# Reshaping a nanobody against heat shock protein 15

The nanobody covers a largely helical surface of heat shock protein 15 from Saprospirales, where phenylalanines and methionines lie among charged side chains. All complexes here are modeled, and every binding outcome is a prediction drawn from them, not a measurement.

Target: MDKVRVDKWLWSVRIFKSRTLASNACKKGHVRVDGQILKPSSFVKRGDLLEVRKNNFNMRFKVVDLIEKRVSAKLAEPCYEDHTPEEELNKFKAWFMNGRAAEFREKGAGRPTKRDRRQIDGFKEGDSMLEQLDWEEEE

Starting nanobody: QWQLVESGGGLVQAGGSLRLSCTASGFTINNYFLGWYRQTAGNEREWVAFIDLNGSADYADSVKGRFTISRDNAKNTVYLQMNSLKPEDTAVYYCAAANIASFRTSWGQGTPVTVSS

Co-folded model of the target and the binder:
Amino acid sequence: MDKVRVDKWLWSVRIFKSRTLASNACKKGHVRVDGQILKPSSFVKRGDLLEVRKNNFNMRFKVVDLIEKRVSAKLAEPCYEDHTPEEELNKFKAWFMNGRAAEFREKGAGRPTKRDRRQIDGFKEGDSMLEQLDWEEEE
Amino acid sequence: QWQLVESGGGLVQAGGSLRLSCTASGFTINNYFLGWYRQTAGNEREWVAFIDLNGSADYADSVKGRFTISRDNAKNTVYLQMNSLKPEDTAVYYCAAANIASFRTSWGQGTPVTVSS
Repeated sequence: MDKVRVDKWLWSVRIFKSRTLASNACKKGHVRVDGQILKPSSFVKRGDLLEVRKNNFNMRFKVVDLIEKRVSAKLAEPCYEDHTPEEELNKFKAWFMNGRAAEFREKGAGRPTKRDRRQIDGFKEGDSMLEQLDWEEEE
Repeated sequence: QWQLVESGGGLVQAGGSLRLSCTASGFTINNYFLGWYRQTAGNEREWVAFIDLNGSADYADSVKGRFTISRDNAKNTVYLQMNSLKPEDTAVYYCAAANIASFRTSWGQGTPVTVSS
């Protein structure tokens, strides 16, 4: 296998939780290779550097391996390398530090109470991008 | 099922050192931000240290210069080296991992650290 549809690949490696979401991201111009917008039916190949906009983050992923079925996180995550630029990673760092990461425990391990979701220390002055983050639950 | 498992906690005298480890299973840490939090009884969990997927680290002011976070992707493990420990460092320490690509997040169950004077 030497190419996979981009919408299928993004879903298969769990970058989007559904193929519909991946397809819609492509249609909105949020998925690019070499500055070119990819249609949902466009193909990706090993070595492609995908630019993906999701939740106000401009992410960048190198395609390492091709799969066309959605697999577990352990099998999906080796299929790409995260090449997101440092300035975008710093936006995510602020999200991580403010405790939004603490809200989403692994399913089956006991979800924290809503009190444990304290955003009290999560809103450091100057970091407004944290307001709208989309959390994806693992099943 | 994926999980994080902390180890290396225990009882240590003030001024001493401990090295915490946190090993992932069910996922690989390569594409994850990793961090340590701590919690004392009756208080909210507080952030201690963070390391991004490129190895860039940052620390809470209360631990700067004393604690060092590091990652070993080959061992699927994140570490917290804690030096010059103080009684106020007494807490349960939790590791956390977050993935920007899928917004996947995982938490450890915690490892207790007690620093006696």

Numbering is sequential along each chain, with no antibody scheme. Every swap is made in the binder's parent sequence, the best so far, and is carried forward only where stated.

## D to L at position 58, R to E at position 104

This design is predicted to bind more weakly than the parent sequence. The swaps remove salt bridges from CDR2 to target K93 and from CDR3 to target E138. Either loss could matter, but the new complex cannot be modeled reliably.

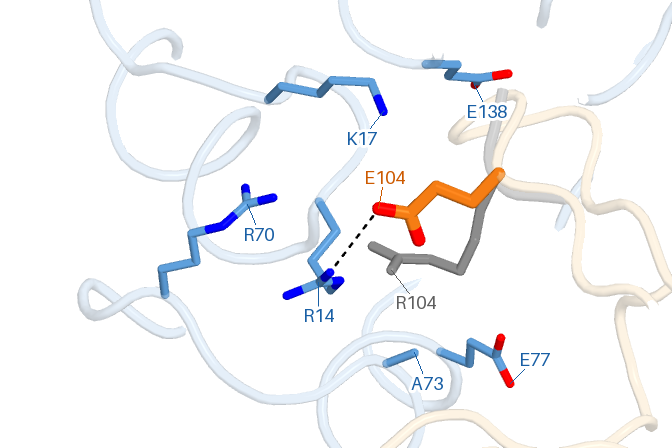
Position 104, old R in gray and new E in orange, with target residues including R14 and E138 in blue. Each close-up shows one of several predicted models, with close polar atoms joined by dashes; a bond that most other predictions lack is treated as absent in the text.

## N to W at position 31

This CDR1 swap yields a looser predicted binder. Asparagine hydrogen-bonds to the target backbone at E77, Y80 and D82, whereas tryptophan only rests against E77, and the binder shifts. The small amide probably anchors the loop.

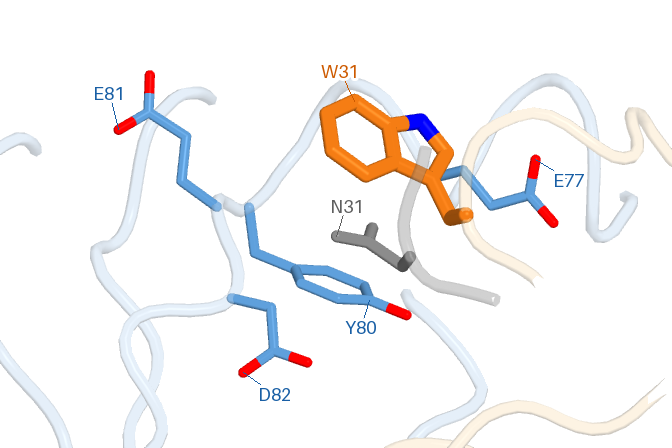
N to W at position 31, with target E77, Y80 and D82.

## L to Q at position 34, S to R at position 102

Together these swaps destabilize the modeled complex. Both original residues only graze the target, and glutamine finds no lasting partner. Arginine pairs with target E77 but approaches the positive R14, a possible cost.

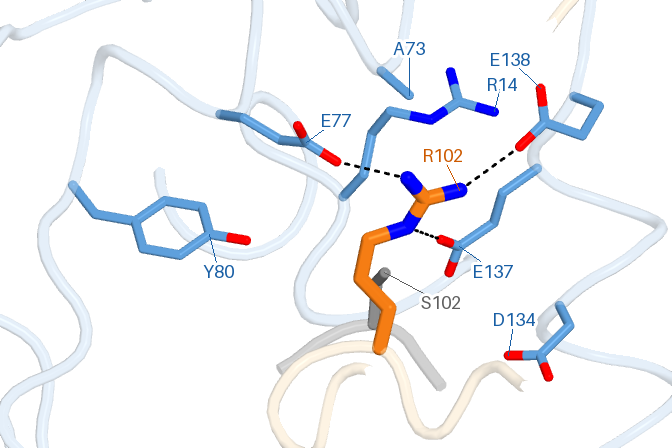
S to R at position 102, with target R14 and E77.

## F to L at position 33, N to L at position 99

This design is expected to bind more strongly and becomes the parent sequence. In CDR1, the smaller L33 keeps target F92 but releases L89 and K93. In CDR3, L99 settles against target E77, which asparagine only brushed. Neither swap can be credited alone.

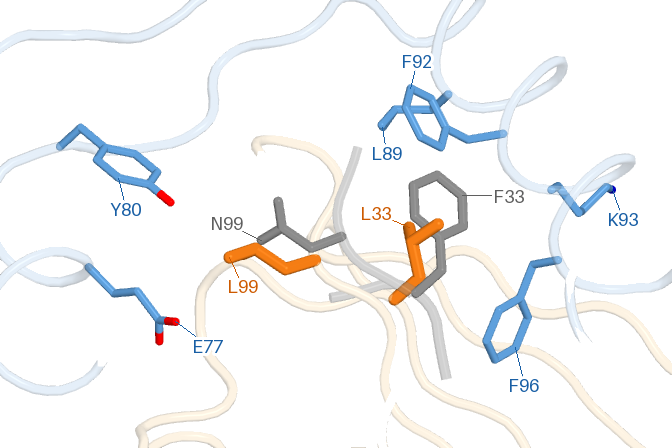
F to L at position 33 and N to L at position 99, with target E77 and F92.

## L to I at position 33, L to R at position 53

These swaps yield a binder predicted to match the parent sequence. Isoleucine adds contact with target K93, while arginine forms a salt bridge to target D82 and bonds to nearby backbone. Binder N31 loses hydrogen bonds as the nanobody shifts, perhaps offsetting those gains.

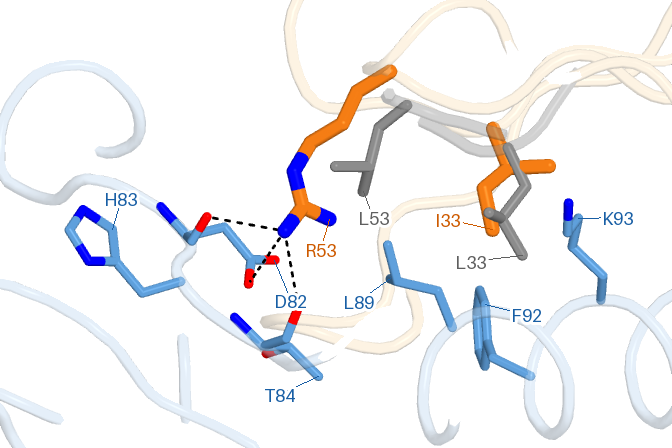
L to I at position 33 and L to R at position 53, with target D82 and K93.

## I to M at position 100

This CDR3 swap stabilizes the modeled complex and is kept. Methionine retains target M59 and F92 and, as the binder shifts, adds F57, T84 and E88. Its longer, flexible chain probably fills this largely hydrophobic patch better.

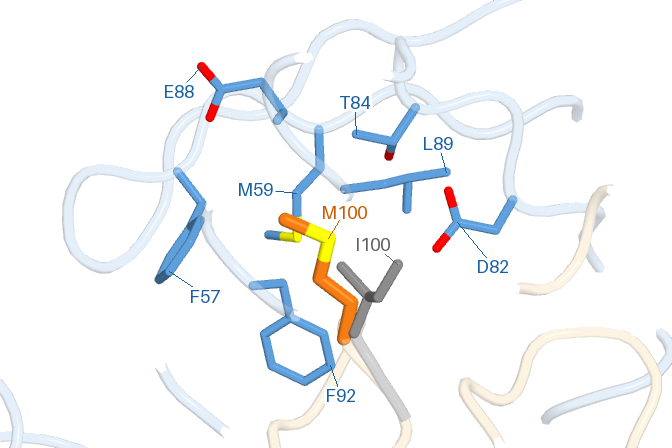
I to M at position 100, with target F57, M59 and F92.

## S to Y at position 102

This design is predicted to bind more weakly. Where serine made only glancing contact, tyrosine lies against target R14, I15, E77 and Y80 and adds hydrogen bonds. Those gains do not explain the result, though binder T105 loses its hydrogen bond to target R100.

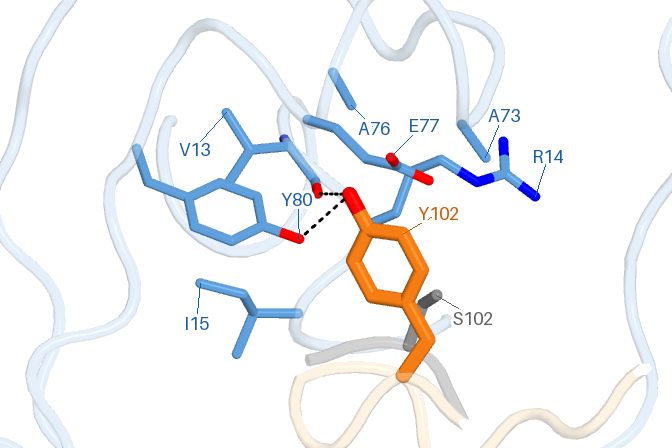
S to Y at position 102, with target R14, I15 and Y80.

## A to W at position 96, A to Y at position 101

These CDR3 swaps yield a far looser predicted binder. Tryptophan keeps target F96 and adds F104, while tyrosine keeps target F61 and adds I15 and M59. The extra bulk may displace the binder, whose N31 loses backbone bonds to target Y80 and D82.

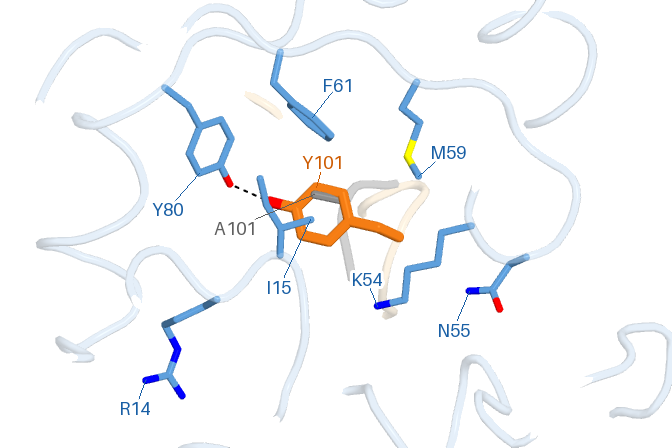
A to Y at position 101, with target I15, F61 and Y80, the old binder overlaid on the new pose.

## L to D at position 33, F to R at position 50

This pair greatly destabilizes the modeled complex. Much of the packing persists, but aspartate now faces target F92 and F96, and arginine sits near the positive target K93, which loses its salt bridge to binder D52. Charge burial and repulsion are both plausible costs.

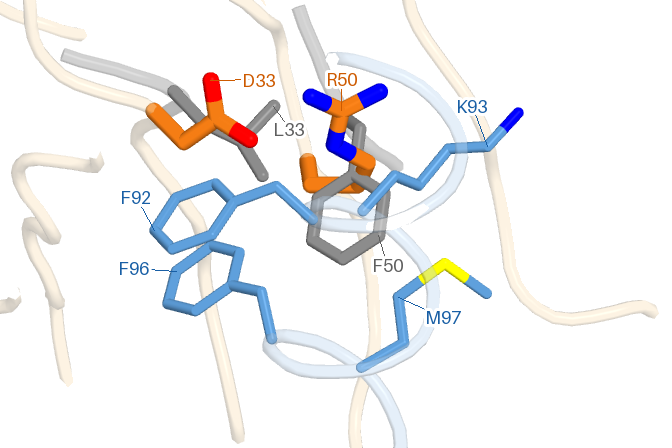
L to D at position 33 and F to R at position 50, with target F92, K93 and F96.

## G to T at position 26, S to D at position 102

This design is expected to bind about as strongly as the parent sequence. Before and after, position 26 only skims target K74, and position 102 target R14 and K54, so there is probably little to gain or lose.

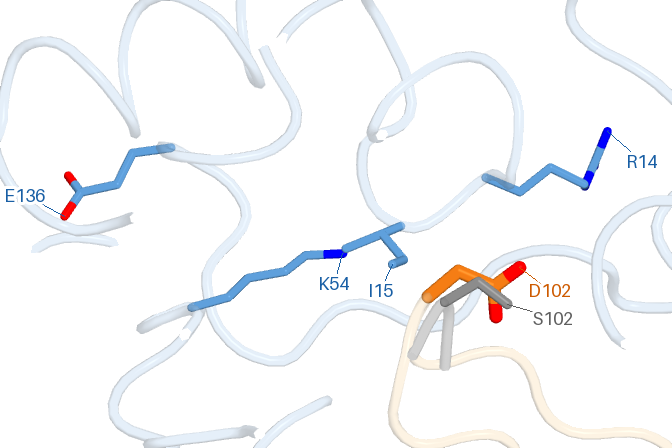
S to D at position 102, with target R14 and K54.

## D to E at position 52, A to L at position 98

These swaps yield a looser predicted binder. Glutamate keeps the salt bridge to target K93 but loses packing and nears the negative E86. Leucine meets target F92 and F96, as alanine did. Repulsion or crowding could be responsible.

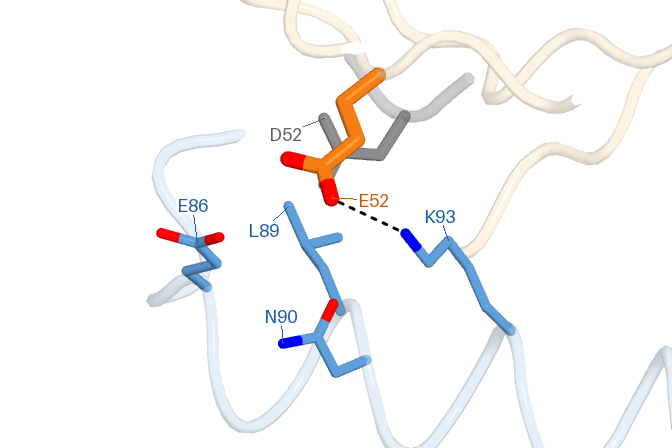
D to E at position 52, with target E86 and K93.

## F to M at position 103

This CDR3 swap leaves predicted stability about unchanged. Methionine keeps target N55, F57, F92 and W95 while giving up L133 and W135, suggesting that an aromatic ring is unnecessary here.

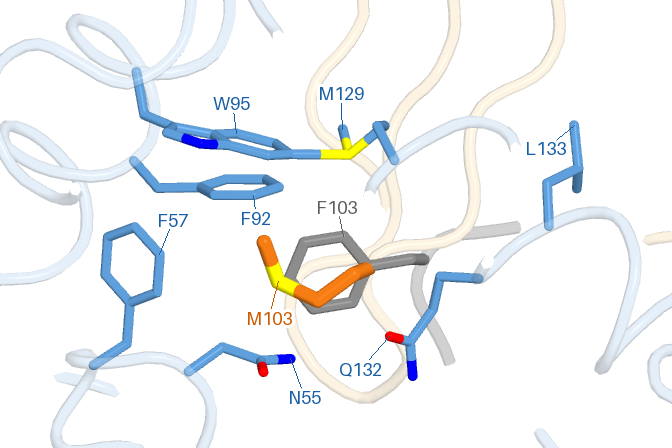
F to M at position 103, with target F57, F92 and W95.

## F to M at position 50, A to D at position 101

This design is predicted to bind far more weakly, and its placement on the target is uncertain. It removes a ring from beside target K93, F96 and M97, and puts a charge where alanine met target F61 and Y80. Burying aspartate there could be costly, but the effects cannot be separated.

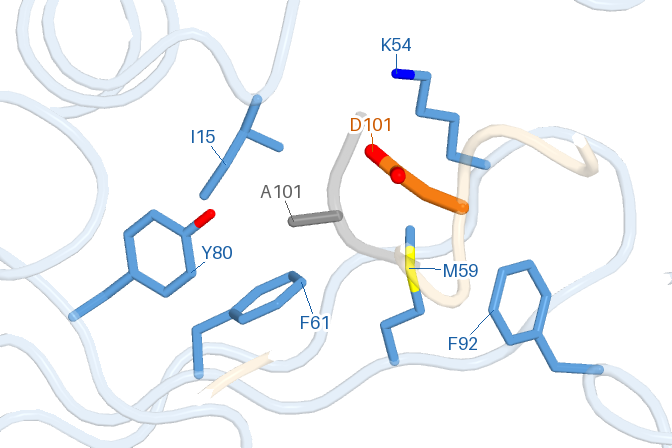
A to D at position 101, with target F61 and Y80, the variant overlaid on the earlier pose.

## T to S at position 105

This CDR3 swap yields a roughly equivalent predicted binder. Serine keeps target F96 and trades R100 for W135, so threonine's hydrogen bond to R100 appears dispensable.

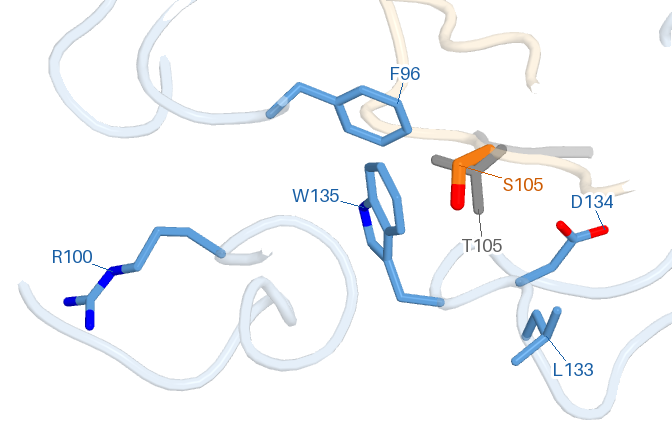
T to S at position 105, with target F96, R100 and W135.

## F to V at position 103, R to I at position 104

These swaps greatly destabilize the modeled complex. The short valine no longer reaches target F57 or F92, and isoleucine cannot replace arginine's salt bridges to target E77 and E136. The binder also shifts, loosening N31. Any of these losses may contribute.

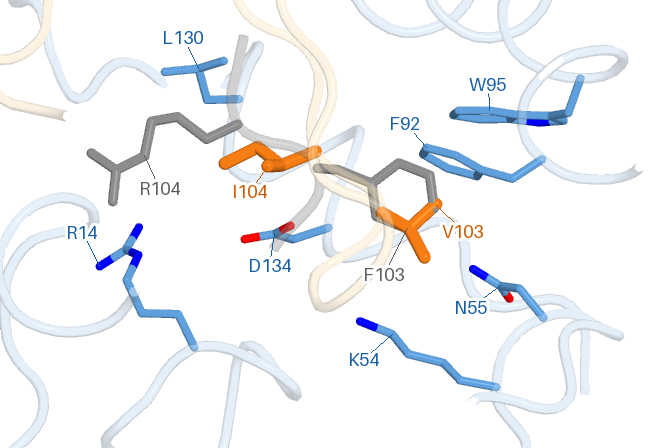
F to V at position 103 and R to I at position 104, with target F92, W95 and D134.

## N to Y at position 54, F to M at position 103

This design is predicted to bind more strongly, and both swaps are kept. In CDR2, asparagine hardly reached target L89, whereas tyrosine lies against H83, T84 and L89 and hydrogen-bonds to the H83 and T84 backbone. Because the methionine swap alone was neutral, tyrosine likely supplies the gain.

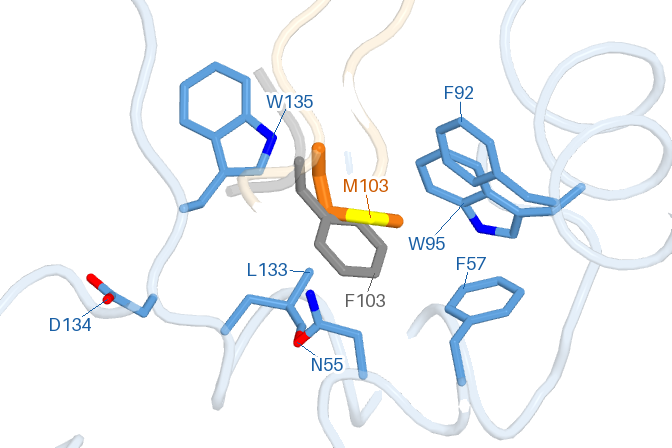
F to M at position 103, with target N55, F57 and W95.

## L to I at position 53, M to L at position 100

These swaps yield a binder predicted to be on par with the parent sequence. Isoleucine keeps target D82 and L89, and leucine keeps all of methionine's target partners except L89. Similar nonpolar side chains seem to serve equally well.

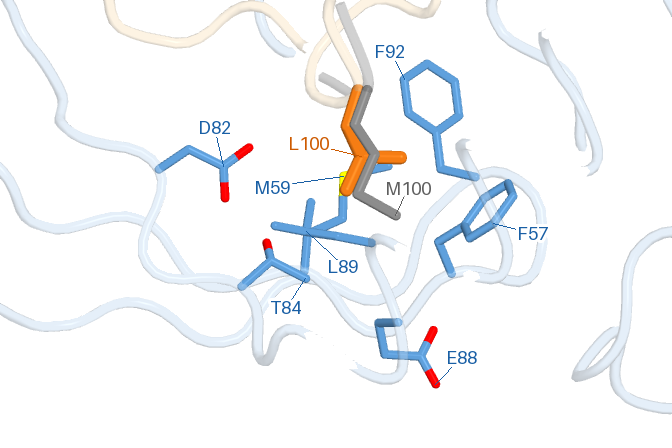
M to L at position 100, with target F57, M59 and F92.

## What the predictions favor

The best design carries L33, Y54, L99, M100 and M103, and is predicted to bind far better than the starting nanobody.

Final sequence: QWQLVESGGGLVQAGGSLRLSCTASGFTINNYLLGWYRQTAGNEREWVAFIDLYGSADYADSVKGRFTISRDNAKNTVYLQMNSLKPEDTAVYYCAAALMASMRTSWGQGTPVTVSS

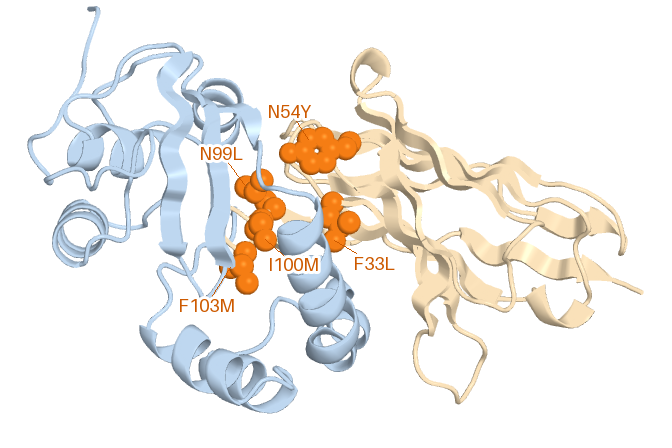
The final complex, with the target pale blue, the binder pale orange and changed side chains as orange spheres.

The predictions favor nonpolar cover over the target's F57, M59, F92 and F96. On the binder, that means methionine or leucine at 100, methionine or phenylalanine at 103, leucine or isoleucine at 33, and phenylalanine at 50. Around this core they favor polar anchors: binder N31 and Y54 bonding to target backbone, D52 pairing with target K93, and R104 facing target glutamates.

They disfavor bulk at binder position 102. Designs with paired swaps also argue, less directly, against enlarging the alanines at 96, 98 and 101, putting charge at 33, 50 or 101, and shortening 103 to valine. Added contacts alone do not ensure better predicted binding, particularly when they come at the expense of N31's hydrogen bonds.